Supplementary note: mutations in a nanobody modelled against an Enterobacterales GDP/GTP pyrophosphokinase

The target is a GDP/GTP pyrophosphokinase from Enterobacterales; the sequence shown may be one domain of it. Enzymes of this family make the nucleotide alarmones that signal starvation in bacteria. The binder is a nanobody. The structures are predicted and the changes in binding are scored by a computational model; nothing here is measured.

Target sequence: MADSGEMLDEVRSQVFDDRVYVFTPKGDVVDLPAGSTPLDFAYHIHSDVGHRCIGAKIGGRIVPFTYQLQMGDQIEIITQKQPKP
Starting design: QVQLVESGGGLVQAGGSLRLSCAASGFTSDDRIMAWYRQAPGKEREWVAAISWAEGDTRYADSVKGRFTISRDNAKNTVYLQMNSLKPEDTAVYYCNVLRVDEDGDLYDYWGQGTQVTVSA

In the modelled complex, the nanobody covers a mixed surface of the target. Target residues I54, I62 and I78 form a greasy patch, K57, R61 and K81 supply positive charge, and P64 and F65 lie in a neighbouring loop. In the starting design, binder residue I33 (CDR1) sits on the greasy patch, and D31 (CDR1) pairs with R61. D57 and R59 (CDR2) reach the backbone of the target around F65 and around G50 and C53. In CDR3, L107 covers I78 and D109 pairs with K81. Each design below is compared with the best design so far, which at first is the starting design.

Design 1. Against the target, I33->L + D57->I makes for a much worse binder, by the model's prediction. In the parent, I33 (CDR1) rests on I54, I62 and I78, while D57 (CDR2) touches P64 and F65 and its side chain hydrogen-bonds to the backbone of F65. The variant has no reliable predicted pose. Isoleucine at 57 cannot make that hydrogen bond, which may contribute, but the two mutations cannot be separated here. The starting design is kept.

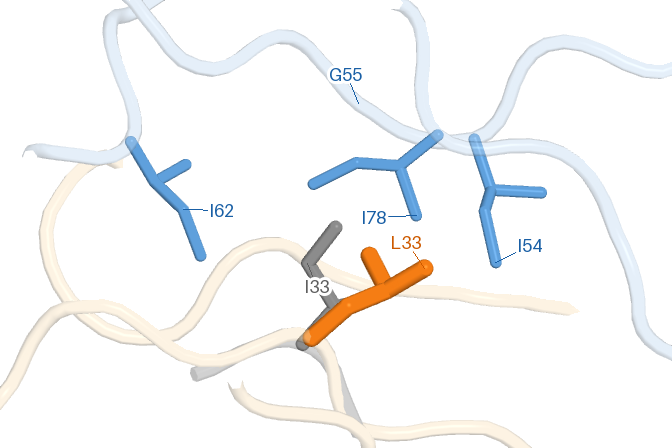
Close-up of I33->L laid onto the earlier design's pose, with the old side chain in gray, the new one in orange and target residues I54, G55, I62 and I78 in blue. Dashes in these pictures mark polar contacts in a single prediction; the discussion ignores those that don't recur across predictions.

Design 2. When G105->Y is introduced into the best design so far, predicted binding to the target is greatly weakened. G105 lies in CDR3, where its backbone hydrogen-bonds to K57 of the target. The model does not place the tyrosine variant with confidence. A likely reason is size: glycine has no side chain, and a bulky ring may not fit where the loop runs this close to the target. The starting design remains the parent.

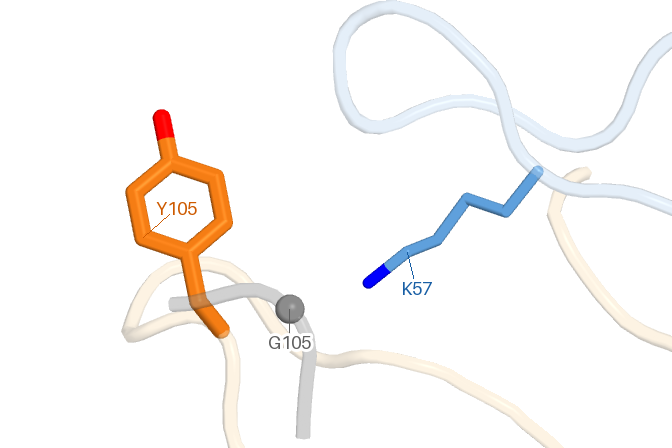
Close-up of G105->Y laid onto the earlier design's pose, with target residue K57.

Design 3. Scoring I33->K suggests far poorer binding to the target. I33 covers the greasy patch of I54, I62 and I78, and the lysine variant yields no dependable pose. The probable cause is polarity, since a charged side chain is costly to bury against three isoleucines. The mutation is not carried forward.

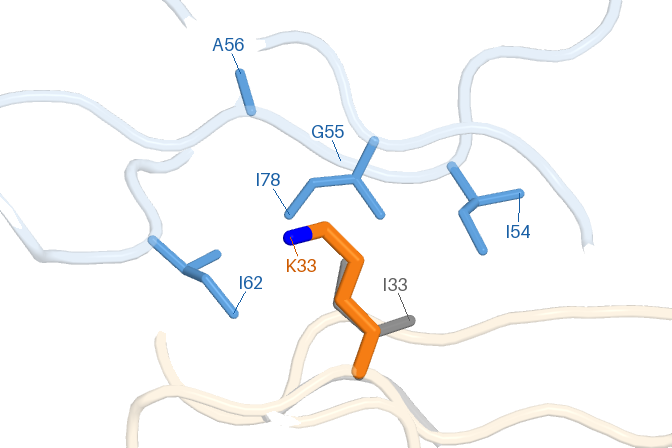
Close-up of I33->K laid onto the earlier design's pose, with target residues I54, G55, A56, I62 and I78.

Design 4. The D109->G variant shows strongly reduced predicted binding to the target. D109, in CDR3, lies against K81 of the target and forms a salt bridge with it. Glycine has neither the charge nor a side chain to replace this contact, which probably explains the loss, although the variant's own pose is uncertain. The starting design is kept.

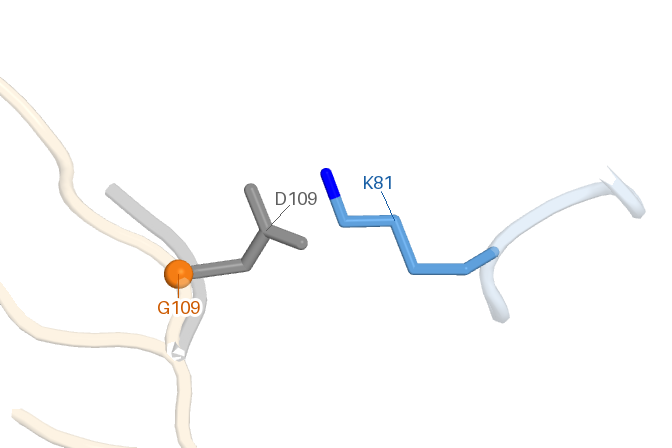
Close-up of D109->G laid onto the earlier design's pose, with target residue K81.

Design 5. Against the target, D57->G + L107->F is predicted to make for a much worse binder. D57 supplies the hydrogen bond to the backbone of F65, and L107 (CDR3) covers I78. No trustworthy pose emerges for the pair. Glycine at 57 removes the hydrogen-bonding side chain, a plausible source of harm, but the effect of phenylalanine at 107 is not isolated. The parent is unchanged.

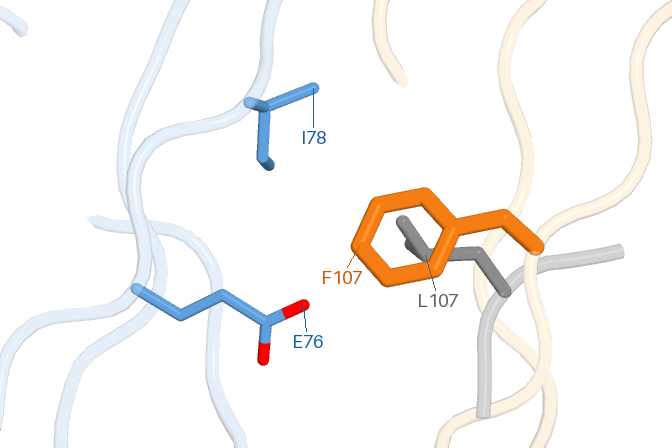
Close-up of L107->F, with target residues E76 and I78.

Design 6. When S52->I is introduced into the best design so far, binding to the target is predicted to improve. S52, in CDR2, has no steady contact with the target, whereas I52 lies against P64 and F65. The gain plausibly comes from a greasy side chain meeting a greasy part of the loop. This variant becomes the best design so far, and I52 is carried forward.

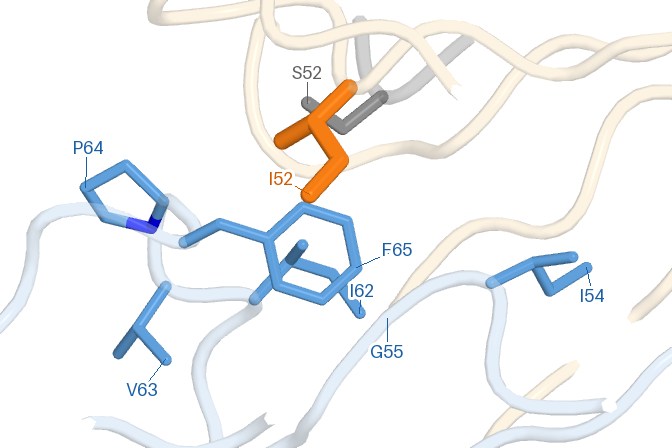
Close-up of S52->I, with target residues I54, G55, I62, V63, P64 and F65.

Design 7. Scoring D57->K suggests far poorer binding to the target. As before, D57 touches P64 and F65 and hydrogen-bonds to the backbone of F65. The lysine variant has no confidently predicted pose, so its new contacts are unknown. Lysine reverses the charge and probably cannot stand in for the aspartate in that hydrogen bond. The S52->I design remains the parent.

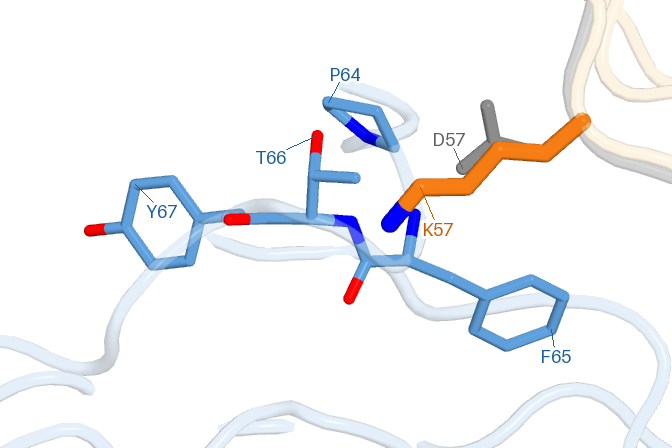
Close-up of D57->K laid onto the earlier design's pose, with target residues P64, F65, T66 and Y67.

Design 8. The I52->S + D109->E variant shows strongly reduced predicted binding to the target. The first mutation restores the original serine and would give up the contact of I52 with P64 and F65; the second lengthens the acid that lies against K81. The pose is unreliable. Losing the greasy contact at 52 likely costs something, but how much of the drop belongs to glutamate at 109 cannot be told. Neither mutation is kept.

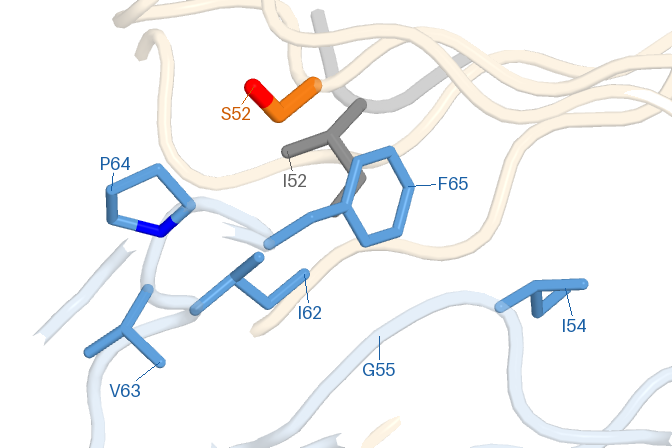
Close-up of I52->S, with target residues I54, G55, I62, V63, P64 and F65.

Design 9. Against the target, D57->Y makes for a worse binder, according to the model. Y57 still touches F65 but loses P64 and the hydrogen bond to the backbone of F65. Nearby contacts shift too: D31 gains a salt bridge with R61 but drops its hydrogen bond to the backbone of I62, and E55 gains hydrogen bonds to the backbone of F65 and T66. I52 leaves P64, and R59 leaves F65. The aromatic ring probably does not make up for the lost hydrogen bond. The parent stays.

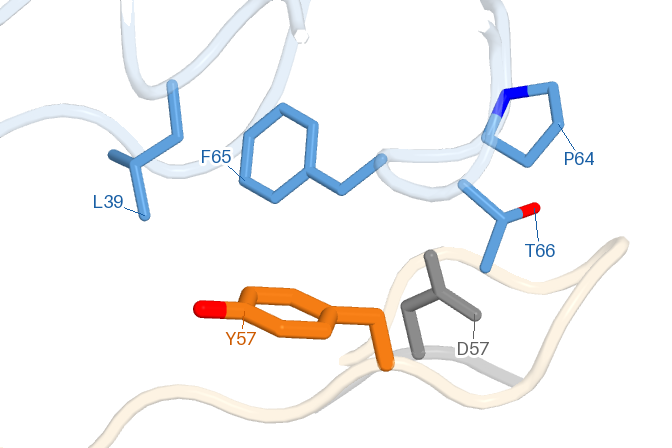
Close-up of D57->Y, with target residues L39, P64, F65 and T66.

Design 10. When D31->G + D109->S is introduced into the best design so far, predicted binding to the target is greatly weakened. D31 lies against R61 and hydrogen-bonds to the backbone of I62, while D109 lies against K81. The variant's pose is not dependable. Both mutations remove an acid facing a basic target residue, a likely reason for the loss, though their shares cannot be divided. The S52->I design is kept.

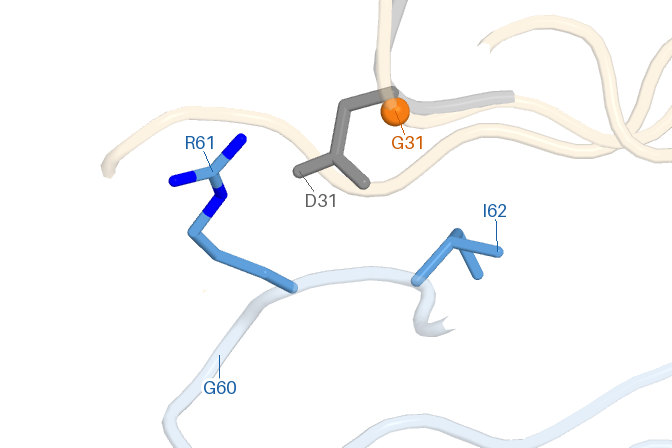
Close-up of D31->G laid onto the earlier design's pose, with target residues G60, R61 and I62.

Design 11. Scoring R32->I suggests essentially unchanged binding to the target. R32, in CDR1, only grazes I62, and isoleucine does the same. I52 loses its contact with P64 in this model, with no clear effect on the score. Position 32 probably sits too far out on the edge of the interface to matter much. The mutation is not carried forward.

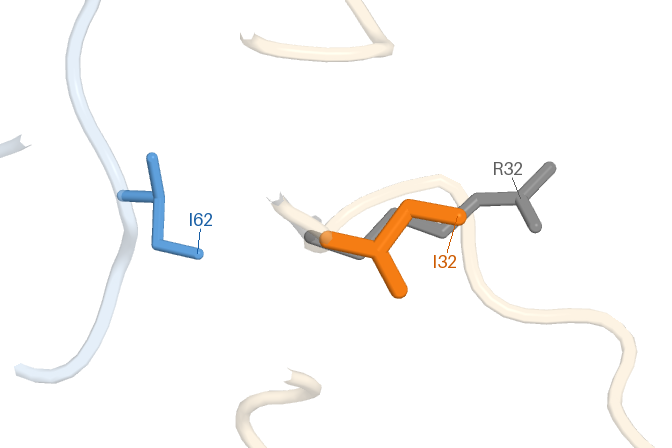
Close-up of R32->I, with target residue I62.

Design 12. The I33->L variant shows reduced predicted binding to the target. This tests alone a mutation first seen in a pair. I33 touches I54, I62 and I78, but L33 keeps only I54; elsewhere, L99 (CDR3) gains contact with K81. Leucine is equally greasy, so the difference probably lies in its shape, which covers less of the patch. I33 is retained.

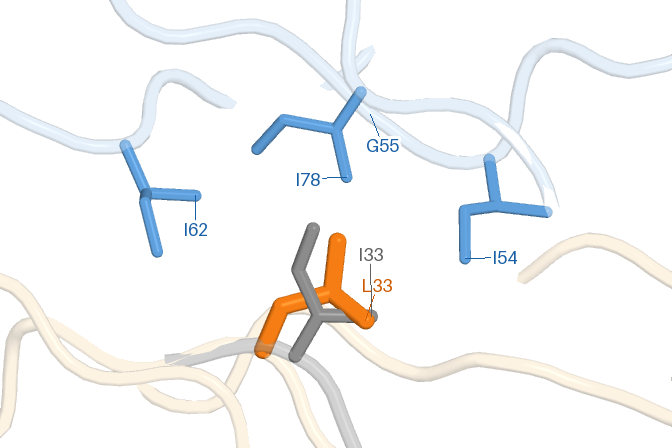
Close-up of I33->L, with target residues I54, G55, I62 and I78.

Design 13. Against the target, R59->Y + L107->R is predicted to make for a much worse binder. R59 (CDR2) hydrogen-bonds to the backbone of G50 and C53 and lies on F65; Y59 merely brushes K57 and I62. R107 leaves I78 for L39 and F65, and hydrogen-bonds to the backbone of G50, H51 and C53. The whole binder is posed differently, so these contacts cannot be compared one for one, and neither mutation can be blamed alone. The parent is unchanged.

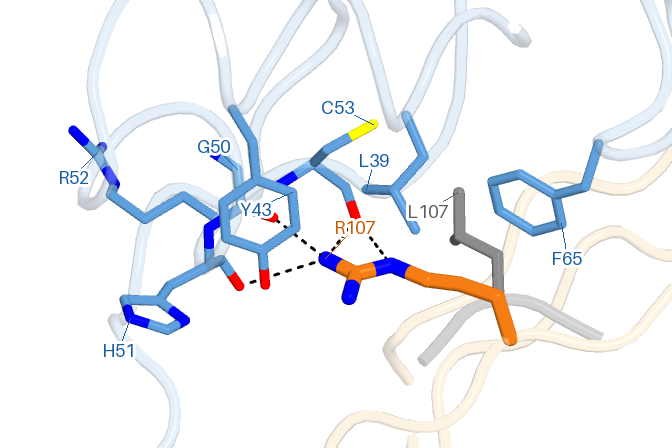
Close-up of L107->R with the old binder laid onto the new pose, and target residues L39, Y43, G50, H51, R52, C53 and F65.

Design 14. When L99->A is introduced into the best design so far, predicted binding to the target is left essentially unchanged. L99 makes only slight contact with I78 and K81, and A99 makes equally slight contact with I62 and K81. With so little contact at stake, trimming the side chain probably costs little. L99 stays in the parent.

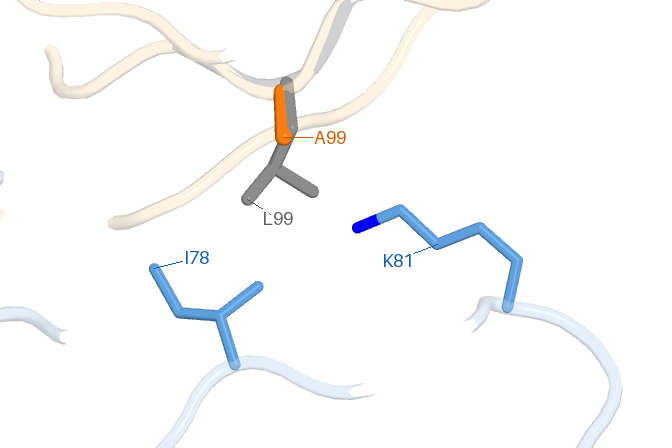
Close-up of L99->A, with target residues I78 and K81.

Design 15. Scoring D57->R suggests far poorer binding to the target. The aspartate's contacts with P64 and F65, and its hydrogen bond to the backbone of F65, are again at risk, and the arginine variant has no reliable pose. As with lysine, the reversed charge is probably a poor substitute for the acid. D57 is kept.

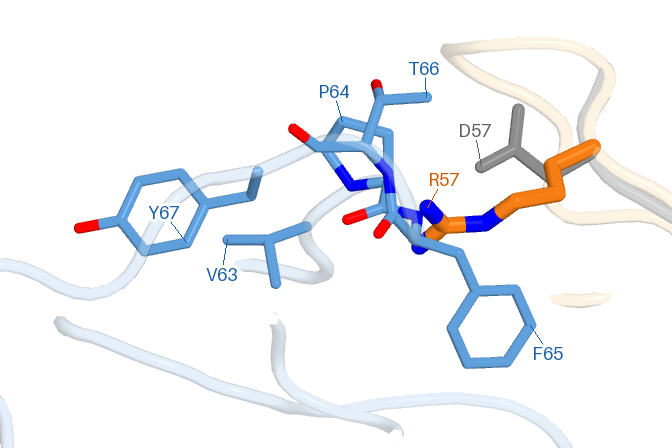
Close-up of D57->R laid onto the earlier design's pose, with target residues V63, P64, F65, T66 and Y67.

Design 16. The R59->Y variant shows strongly reduced predicted binding to the target. Here the tyrosine is tested without a change at 107. R59 hydrogen-bonds to the backbone of G50 and C53 while lying on F65, and the model finds no confident placement for Y59. Tyrosine, uncharged and with fewer hydrogen-bonding groups, probably cannot replace arginine in this role. R59 is kept.

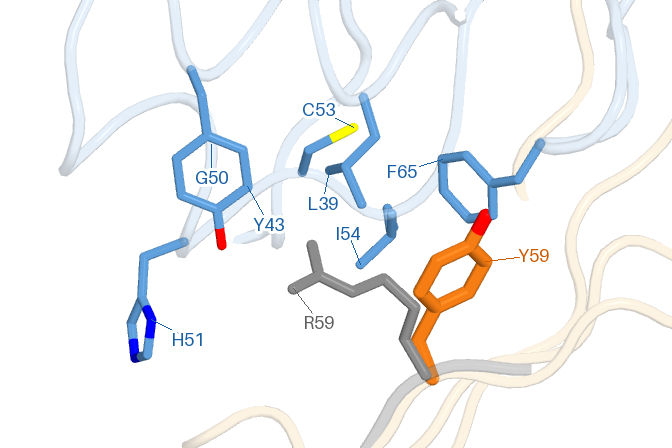
Close-up of R59->Y laid onto the earlier design's pose, with target residues L39, Y43, G50, H51, C53, I54 and F65.

Design 17. Against the target, L107->E makes for a better binder, the model predicts. L107 touches I78; E107 instead lies against K57 and forms a salt bridge with it, despite sitting near the like-charged E76. D31 also gains a salt bridge with R61, and R59 a hydrogen bond to Y43. The attraction to K57 probably outweighs the repulsion from E76. This variant becomes the best design so far, carrying I52 and E107.

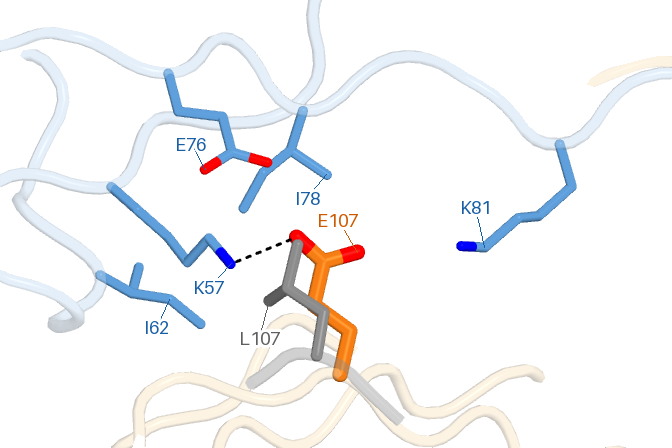
Close-up of L107->E, with target residues K57, I62, E76, I78 and K81.

Design 18. When A54->S + E55->S is introduced into the best design so far, binding to the target is predicted to improve. Both positions are in CDR2. Residue 54 has no steady target contact before or after, and residue 55 touches P64 either way. The listed contacts therefore do not explain the gain, and the two mutations are not separated. Both are carried forward in the new best design so far.

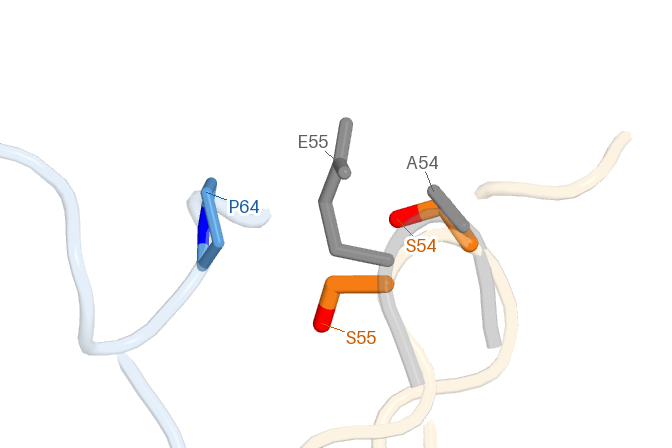
Close-up of A54->S + E55->S, with target residue P64.

Design 19. Scoring S55->D suggests poorer binding to the target. D55 still touches P64, and D57 even gains a hydrogen bond to the backbone of T66, so the contacts do not account for the decline. One possibility is that a charged side chain pays a cost beside P64 that serine avoids. S55 is retained.

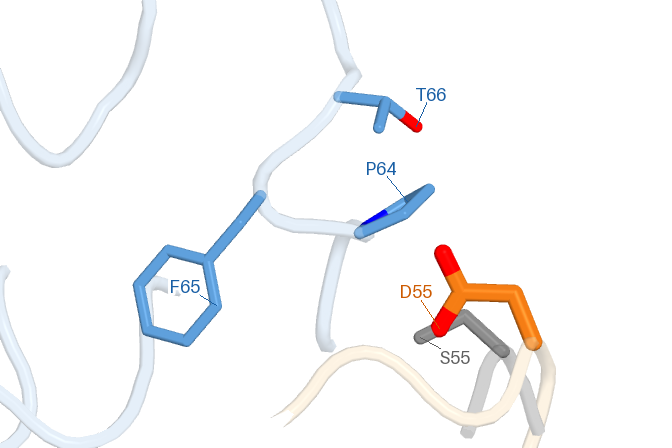
Close-up of S55->D, with target residues P64, F65 and T66.

The overall best is therefore design 18, which carries S52->I, A54->S, E55->S and L107->E and is predicted to bind far better than the starting design.

Final design: QVQLVESGGGLVQAGGSLRLSCAASGFTSDDRIMAWYRQAPGKEREWVAAIIWSSGDTRYADSVKGRFTISRDNAKNTVYLQMNSLKPEDTAVYYCNVLRVDEDGDEYDYWGQGTQVTVSA

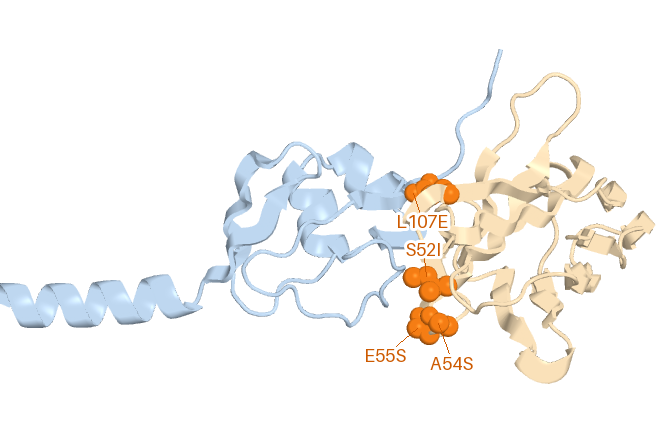
The whole final complex, with the target in pale blue, the binder in pale orange and the side chains that differ from the start as orange spheres.

Taken together, the predictions favor a binder that matches each part of this mixed surface with its own chemistry. On the patch of I54, I62 and I78, they favor isoleucine at binder position 33; leucine scores worse and lysine much worse. Beside P64 and F65, they favor a greasy side chain at 52, where isoleucine improves on serine.

The basic target residues call for acids. Glutamate at 107 pairs with K57, and aspartate at 109 faces K81, where glycine scores far worse. Serine and glutamate at 109 were tried only alongside other mutations, so their own effects remain open, as do those of phenylalanine and arginine at 107. Aspartate at 31 suits R61, but its replacement was likewise tested only in a pair.

Two CDR2 positions hold the target's backbone. Aspartate at 57 is favored over tyrosine, lysine and arginine, each tested alone; isoleucine and glycine also appear in poorly scoring pairs. Arginine at 59 is favored over tyrosine. Glycine at 105 is best left alone, at least as far as tyrosine shows.

At 55, serine is favored over aspartate. Replacing glutamate there also accompanied a gain, though the change at 54 may share the credit. Positions 32 and 99 touch the target only lightly and tolerate the single replacements tried, so they offer room for change but little evident gain. The main things to avoid are a positive charge at 33 or 57, bulk at 105, and the loss of the acid at 109 or the arginine at 59.